# A two-helix minibinder against an actinomycete methyltransferase

The starting design is a 64-residue minibinder that lays two helices against a largely helical site on its target, a methyltransferase from Actinomycetes. All structures and binding effects here are inferred by computation, not observed in experiments.

Target: MDSPTWQQVNISFPDWTRAEHTALKHLAPTVFAAEDDGAITAWFHIRKRPCWRLRYLPSTDAGSQIGRLLDVLTTAGHITGWTPIVYEPEIHAFGGTEAMETAHRFFHHDSRGLLTYLRDGDQAAGGHRREISLLLCSALMRAADLDWYEQGDVWARVAAHRPLPVGRRSTARQRTAVQRLITVDADFQTCENALLARTREWARAYTTAGHELSSLTAAGALHRGLRDVLAHHVIFAWNRLGLPYATQAALAATAKDVVFGPNPTTYDKASPATTSAGAPDPAQSRR

Starting design: MKIYKKLKEIYRKIMRKLNKLFLKLADNLSEEEIDKLQEKKREIMRKLYKGLIKIKEIEEKIKS

Structure prediction before any mutation:
């Protein structure tokens, strides 16, 4: 056996409202050190109340190290405990075996980039996570070679999985705010904007993943539609980020409405289901 | 798709510039005025997109 197998632990916190604080202070340094020392070669997290799920590839000699470190955190009272669970990658959802490898690399760098960003920032930095995520997800879609209406279709697919409550709609102010973010074609590598300057390494994860997905599509090696795969990536990125469901629903609906317009009328619905061509034909956009 | 790819990049740059202009103009507008301006922007971009798609179709015919 020359390839390590992905391991998962579900980590329980005594106070879910403080789980991120506890994870940044105690869990992230443990995982960063394990990666830096070569005890694990890849890892990522998913936030699923009441747990953080940590998934990782151990090196040969370090298979039990994460468990021992988590036992220290449990004894210290920082976490209530942890449970080993079998990890079953969502291979079909992410587009097949090759695309799953892209996804695992992306998850790893997104998790590390996010936790580094939150660790190094003040409370204001954490308050910008929605804005930064819209910038990063838009960069992912552009790197995957999507045009504006193809990006809008991805937002519509996310909104279909995260519907707004009945009767809720985006406002003009919300659409203007989101438009500012999803239309930025920022060069994260040379950015002068203070919000973006701290995100260079993290942004590289998104643009790399987008380029890889574009290459897989061009090679005929992506076994699910690119826009569905990207929508799944957006949802998973938001679940790593810890955005509440209602926030996810509001962001996706607003981004879709920026592209297609907000009004489904009796004569026309803003056309979220432009599945075939993605073209903004007037007949389609009147849905 | 050499010509289509170049035009797609130009279209993206035009979209970015129109969005920046919209944001400058919107600072002093009511919500109703913002909605009208956003719809006008969407109309302009739809017309440009139709042209882009026609170029893609022409290049696909030449290749096949």
């Amino acid at each position: 056996m020359d390839s390590p197998t992905w391991q998962q632990v579900n980590i329980s916190f005594p106070d879910w409202t403080r789980a991120e604080h506890t994870a940044l202070k105690h869990l992230a340094p443990t995982v960063f050190a394990a990666e830096d020392d070569g005890a694990i070669t890849a890892w990522f997290h998913i936030r699923k109340r009441p747990c953080w799920r940590l998934r990782y590839l151990p090196s040969t000699d370090a298979g039990s190290q994460i468990g021992r470190l988590l036992d220290v955190l449990t004894t210290a009272g920082h976490i209530t405990g942890w449970t080993p669970i079998v990890y079953e990658p969502e291979i079909h959802a992410f587009g097949g075996t090759e695309a799953m490898e892209t996804a695992h690399r992306f998850f790893h760098h997104d998790s590390r980039g996010l936790l580094t960003y939150l660790r190094d920032g003040d409370q204001a930095a954490g308050g910008h996570r929605r804005e930064i995520s819209l910038l990063l997800c838009s960069a992912l879609m552009r790197a995957a070679d999507l045009d504006w209406y193809e990006q809008g279709d991805v937002w519509a697919r996310v909104a279909a999985h995260r519907p707004l409550p009945v009767g809720r709609r985006s406002t003009a102010r919300q659409r203007t705010a989101v438009q500012r973010l999803i239309t930025v074609d920022a060069d994260f590598q040379t950015c002068e904007n203070a919000l973006l300057a701290r995100t260079r390494e993290w942004a590289r994860a998104y643009t790399t993943a987008g380029h890889e997905l574009s290459s897989l599509t061009a090679a005929g090696a992506l076994h699910r539609g690119l826009r569905d795969v990207l929508a799944h990536h957006v949802i998973f990125a938001w679940n790593r980020l810890g955005l509440p469901y209602a926030t996810q629903a509001a962001l996706a609906a607003t981004a879709k409405d920026v592209v297609f317009g907000p009004n489904p009328t009796t004569y026309d619905k803003a056309s979220p289901a432009t599945t075939s061509a993605g073209a903004p034909d007037p007949a389609q956009s009147r849905r | 798709m050499k010509i289509y790819k170049k035009l797609k990049e130009i279209y993206r740059k035009i979209m970015r510039k129109l969005n920046k202009l919209f944001l400058k103009l919107a600072d002093n507008l009511s919500e109703e005025e913002i909605d009208k301006l956003q719809e006008k922007k969407r109309e302009i971009m739809r017309k440009l997109y139709k042209g882009l798609i026609k170029i893609k179709e022409i290049e696909e015919k030449i290749k096949s």

On the binder's first helix, M15, F22 and L23 rest against target W148, Q179 and R180, respectively, and N19 hydrogen-bonds to Q179. Binder D27, in the connecting loop, forms a salt bridge with R180.

On the second helix, E31 and I34 touch target A172, while D35, Q38 and K41 form a polar network with target R175 and Q179. Farther along, binder R42 meets target F260 and G261, and binder R46 and Y49 reach the patch around target D147 and Y149.

Each mutant is built on and compared with the template, the best design so far.

## 1. R16K

By the model, R16K leaves the likelihood of binding about the same. Arginine and lysine are both positive, and each only grazes target D185, so the interface changes little. The starting design remains the template.

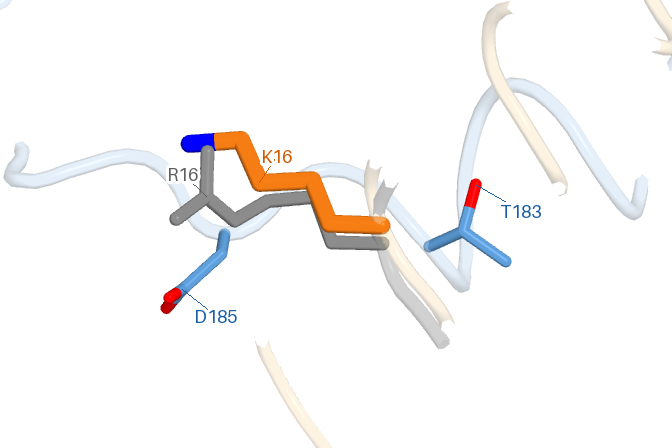
R16K near target T183 and D185, with the old side chain gray, the new one orange and target residues blue. In every panel, a dashed line is a polar contact in that particular model; the discussion ignores those that don't recur across predictions.

## 2. R46Y

The R46Y mutant is predicted to be about as likely to bind as the template. A backbone hydrogen bond with target Y149 gives way to packing against that residue, and binder F22 loses contact with target Q179. Gains and losses may roughly cancel, and the mutation is not kept.

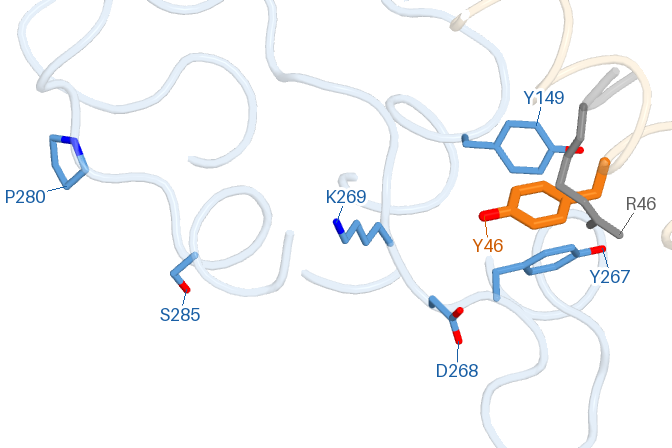
R46Y with target Y149, Y267, D268 and K269.

## 3. L23R/Y49S

Together, L23R/Y49S make binding far less likely, by the model. The mutant cannot be placed reliably, so only the old contacts offer clues. Binder L23 lies against target R180, where arginine could be repelled, and serine is probably too short to replace binder Y49 against target D147 and Y149. Either mutation could be responsible, and both are dropped.

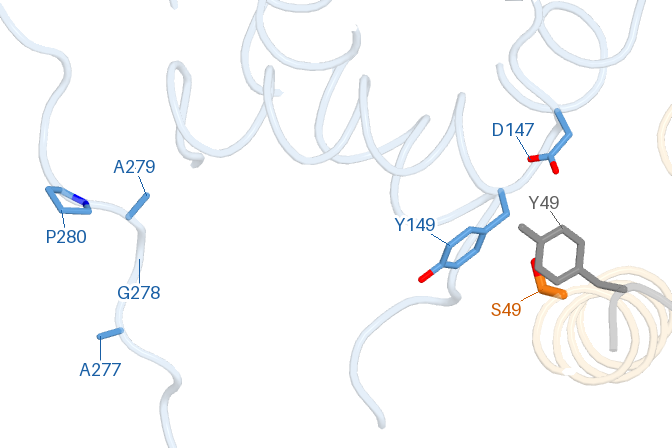
Y49S with target residues including D147 and Y149.

## 4. R42F

The model finds R42F less likely to bind. Arginine lies against target F260 and G261, whereas phenylalanine retains only G261. A rigid ring may fit this spot poorly, and added contacts from binder N19 and L23 apparently do not compensate. The template stands.

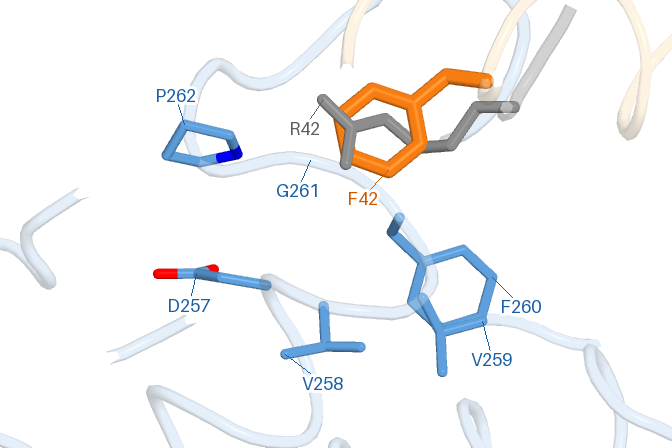
R42F beside the target stretch from D257 to P262.

## 5. E31F

With E31F, the design is less likely to bind, by the model. The ring reaches beyond target A172 to R173 and T176, but the binder shifts and its F22 leaves target Q179. More contact at one position can come at a cost elsewhere, which may be the trouble here. The template keeps E31.

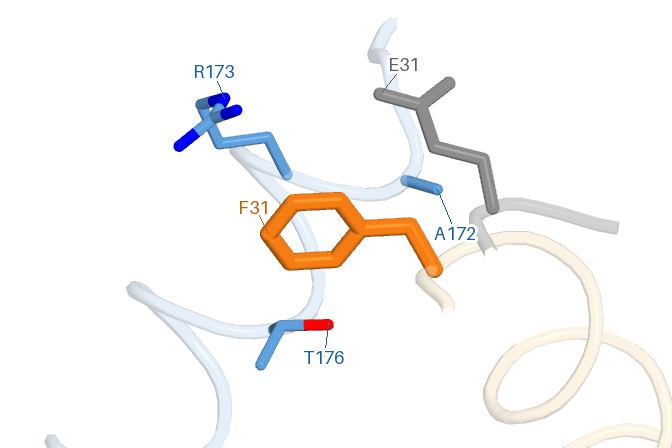
E31F with target A172, R173 and T176.

## 6. E31A/R42G

E31A/R42G is computed to be far less likely to bind and is set aside. No dependable complex emerges. Both mutations trim side chains that touch the target, E31 at A172 and R42 at F260 and G261, and glycine also tends to destabilize helices. Their separate effects are unknown.

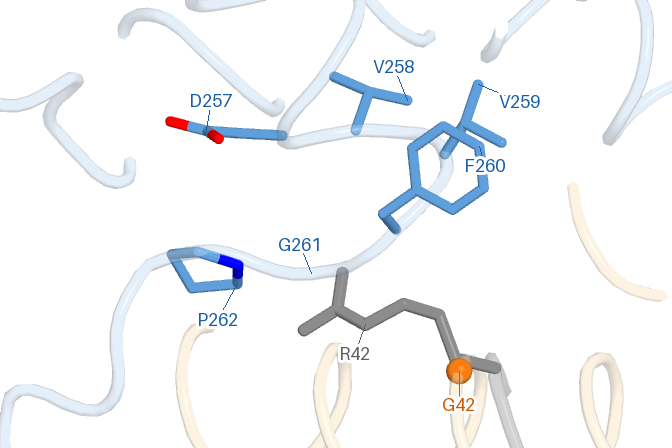
R42G alongside target D257 through P262.

## 7. M45N

M45N makes the design far more likely to bind, by the model, and this mutant becomes the template. Methionine only brushes target Y149, while the shorter, polar asparagine settles against it. Binder Q38 gains a hydrogen bond to the backbone of target A172, although binder M15 and E31 lose their packing on target W148 and A172, respectively. The smaller residue may let the second helix seat better along its length.

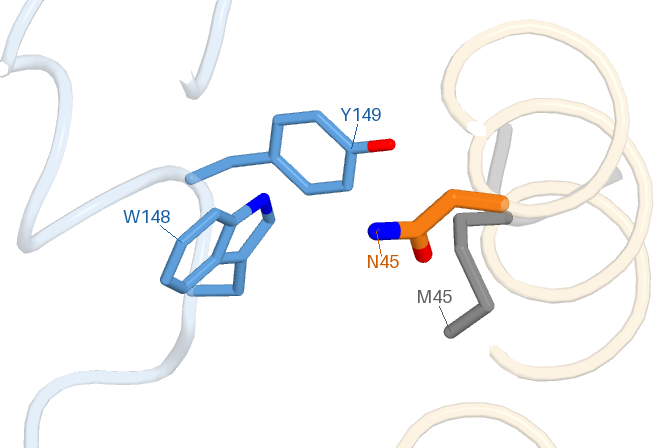
M45N next to target W148 and Y149.

## 8. E31W/N45E

For E31W/N45E, predicted binding is far less likely. In the current template, binder E31 hydrogen-bonds to the backbone of target A172 and forms a salt bridge with R173. Tryptophan offers those residues only packing. At binder position 45, glutamate trades packing on target Y149 for a backbone hydrogen bond, and elsewhere binder I34 and Q38 lose contacts with A172.

The lost polar links are a plausible cause, though the new charge at position 45 may also matter. Neither mutation is kept.

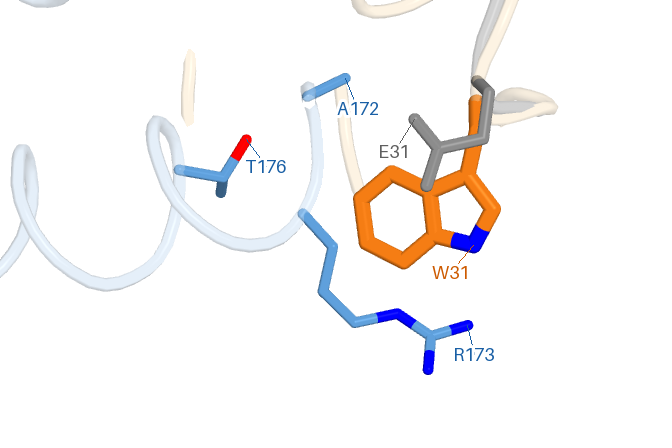
E31W with target A172, R173 and T176, the old binder superimposed on the new pose.

## 9. N19E/R46D

The model rates N19E/R46D far less likely to bind, so the template is unchanged. In the template, N19 touches target T183 and R46 has a backbone hydrogen bond with target Y149, but the mutant yields no trustworthy structure for comparison. Added negative charge may suit a site containing D147, E150 and D185 poorly, though neither mutation can be singled out.

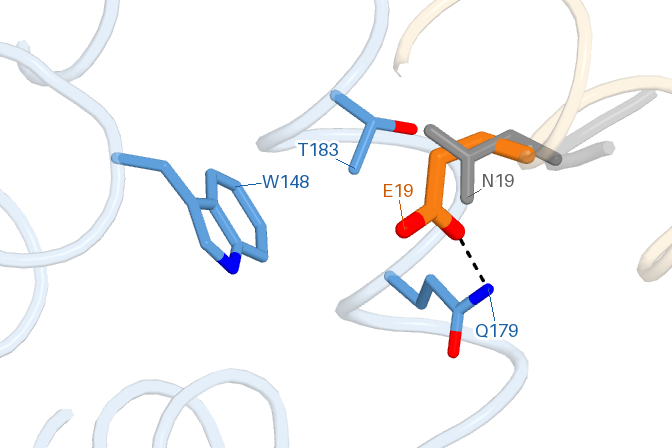
N19E among target W148, Q179 and T183.

## 10. Y49R

Y49R leaves the design less likely to bind, by the model. Tyrosine hydrogen-bonds to target D147 and lies against both D147 and Y149. Arginine keeps the Y149 contact and forms salt bridges with target D147 and E150, but also approaches the positive target R227. Meanwhile, binder E31 and Q38 lose their hydrogen bonds to the backbone of target A172. Repulsion and these losses may outweigh the new bridges, and Y49 stays.

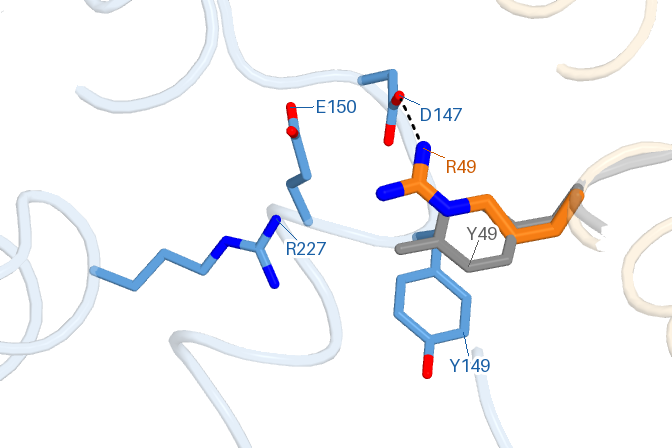
Y49R with target D147, Y149, E150 and R227, the old binder overlaid on the new pose.

## 11. F22N

The F22N mutant is far less likely to bind in the model and is discarded. The template's phenylalanine rests across target T176 and Q179, while the mutant finds no convincing position on the target. Even polar residues offer carbon surfaces to a ring, and asparagine is probably too small and polar to cover them.

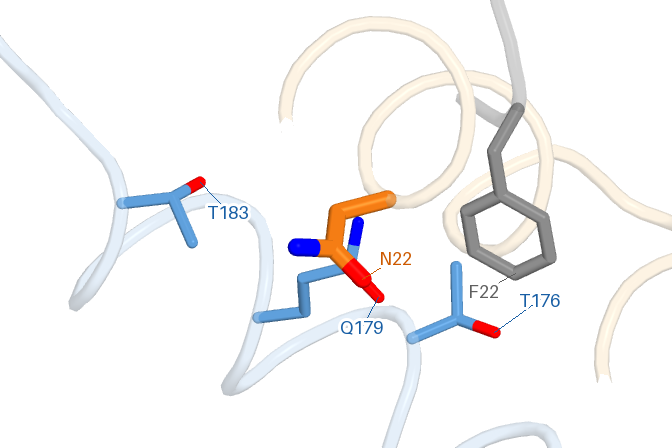
F22N with target T176, Q179 and T183, the mutant superimposed on the earlier design's pose.

## 12. I34L

By the model, I34L is more likely to bind, and the mutation joins the template. Leucine keeps isoleucine's contact with target A172 and also reaches R173. Binder E31 exchanges its salt bridge with R173 for a hydrogen bond to that residue's backbone, and binder E31 and Q38 both gain packing against A172. Since leucine and isoleucine are the same size, the benefit probably comes from shape, perhaps helped by leucine's preference for helices.

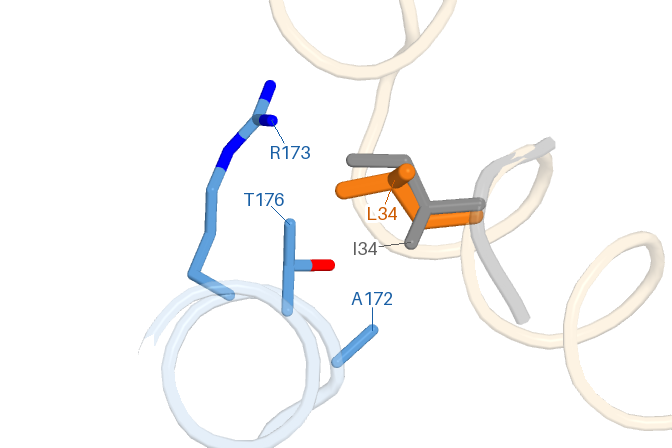
I34L beside target A172, R173 and T176.

## 13. R16M/E31N

R16M/E31N is predicted to be less likely to bind. Binder R16 forms a salt bridge with target D185 in this template, and methionine reduces that to packing. Binder N31 still touches target A172 and hydrogen-bonds to R173, but lacks glutamate's bonds to their backbone. Binder Q38 also loses its hold on A172. Either mutation could account for the decline, and neither is carried forward.

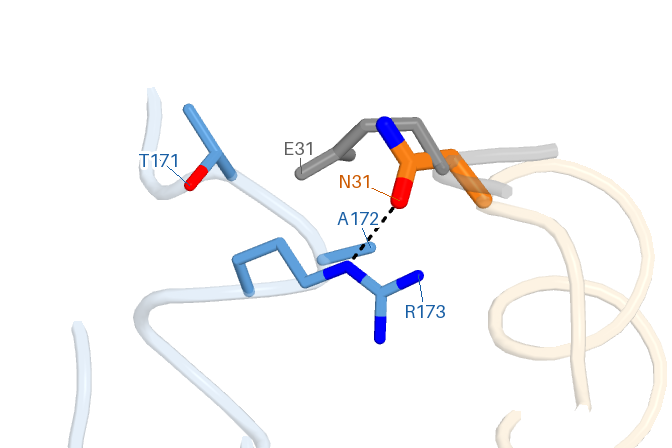
E31N with target T171, A172 and R173.

## 14. R12K/R42N

The pair R12K/R42N makes binding more likely, by the model, and both mutations are kept. Binder R12 has no stable partner, whereas K12 forms a salt bridge with target D145 and touches D147. Nearby, binder K8 gains bridges to target D147 and E150. Binder N42 only skims target D257 through P262, giving up arginine's packing but removing a positive charge near target R175.

Better charge matching may outweigh the losses, which include the bridge from binder R16 to target D185. Neither mutation is tested alone, so the credit cannot be divided.

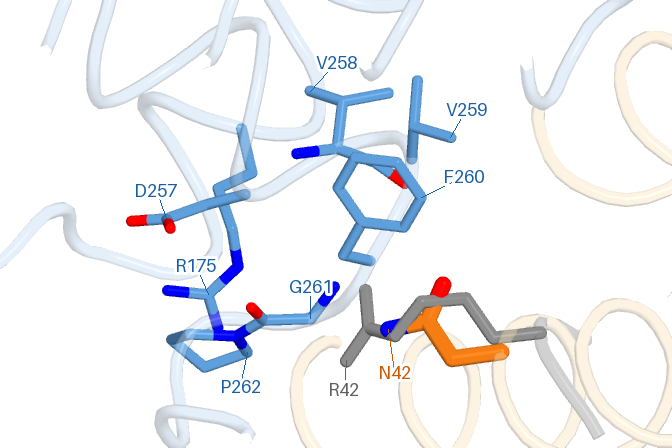
R42N with target R175 and D257 through P262.

## What this target wants from a binder

The best design overall carries R12K/I34L/R42N/M45N and is far more likely to bind than the starting design, by the model.

Final design: MKIYKKLKEIYKKIMRKLNKLFLKLADNLSEEELDKLQEKKNEINRKLYKGLIKIKEIEEKIKS

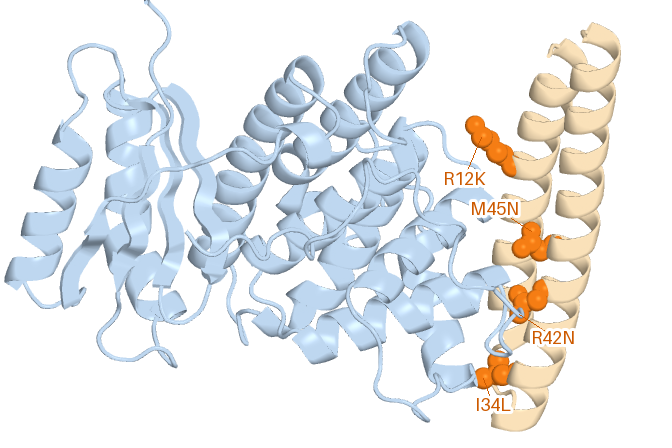
The final complex, with the target pale blue, the binder pale orange and side chains that differ from the start as orange spheres.

The predictions favor hydrophobic side chains against the target helix running from A172 to T183: phenylalanine at binder position 22 and leucine at 34. In the confidently modelled final interface, polar binder residues surround them. E31 and Q38 bond to the target backbone at A172, D27 and D35 pair with target R180 and R175, and N19 and K41 bond to target Q179. Of these, D27, D35, Q38 and K41 are never varied, so their value is inferred from structure alone.

Toward the other end of the site, the predictions favor a small, neutral asparagine at binder position 45, which ends up bonded to the backbone of target V259, and tyrosine at 49 against target Y149. Binder K8 and K12 complement the acidic target patch of D145, D147 and E150, with K12 favored in combination with N42.

The model disfavors phenylalanine at binder position 31 or 42, asparagine at 22 and arginine at 49. Every mutant that replaces E31 fares worse, as do both that add acidic residues, although most of that evidence comes from paired mutations. A new contact is best judged together with what the rest of the predicted interface gives up.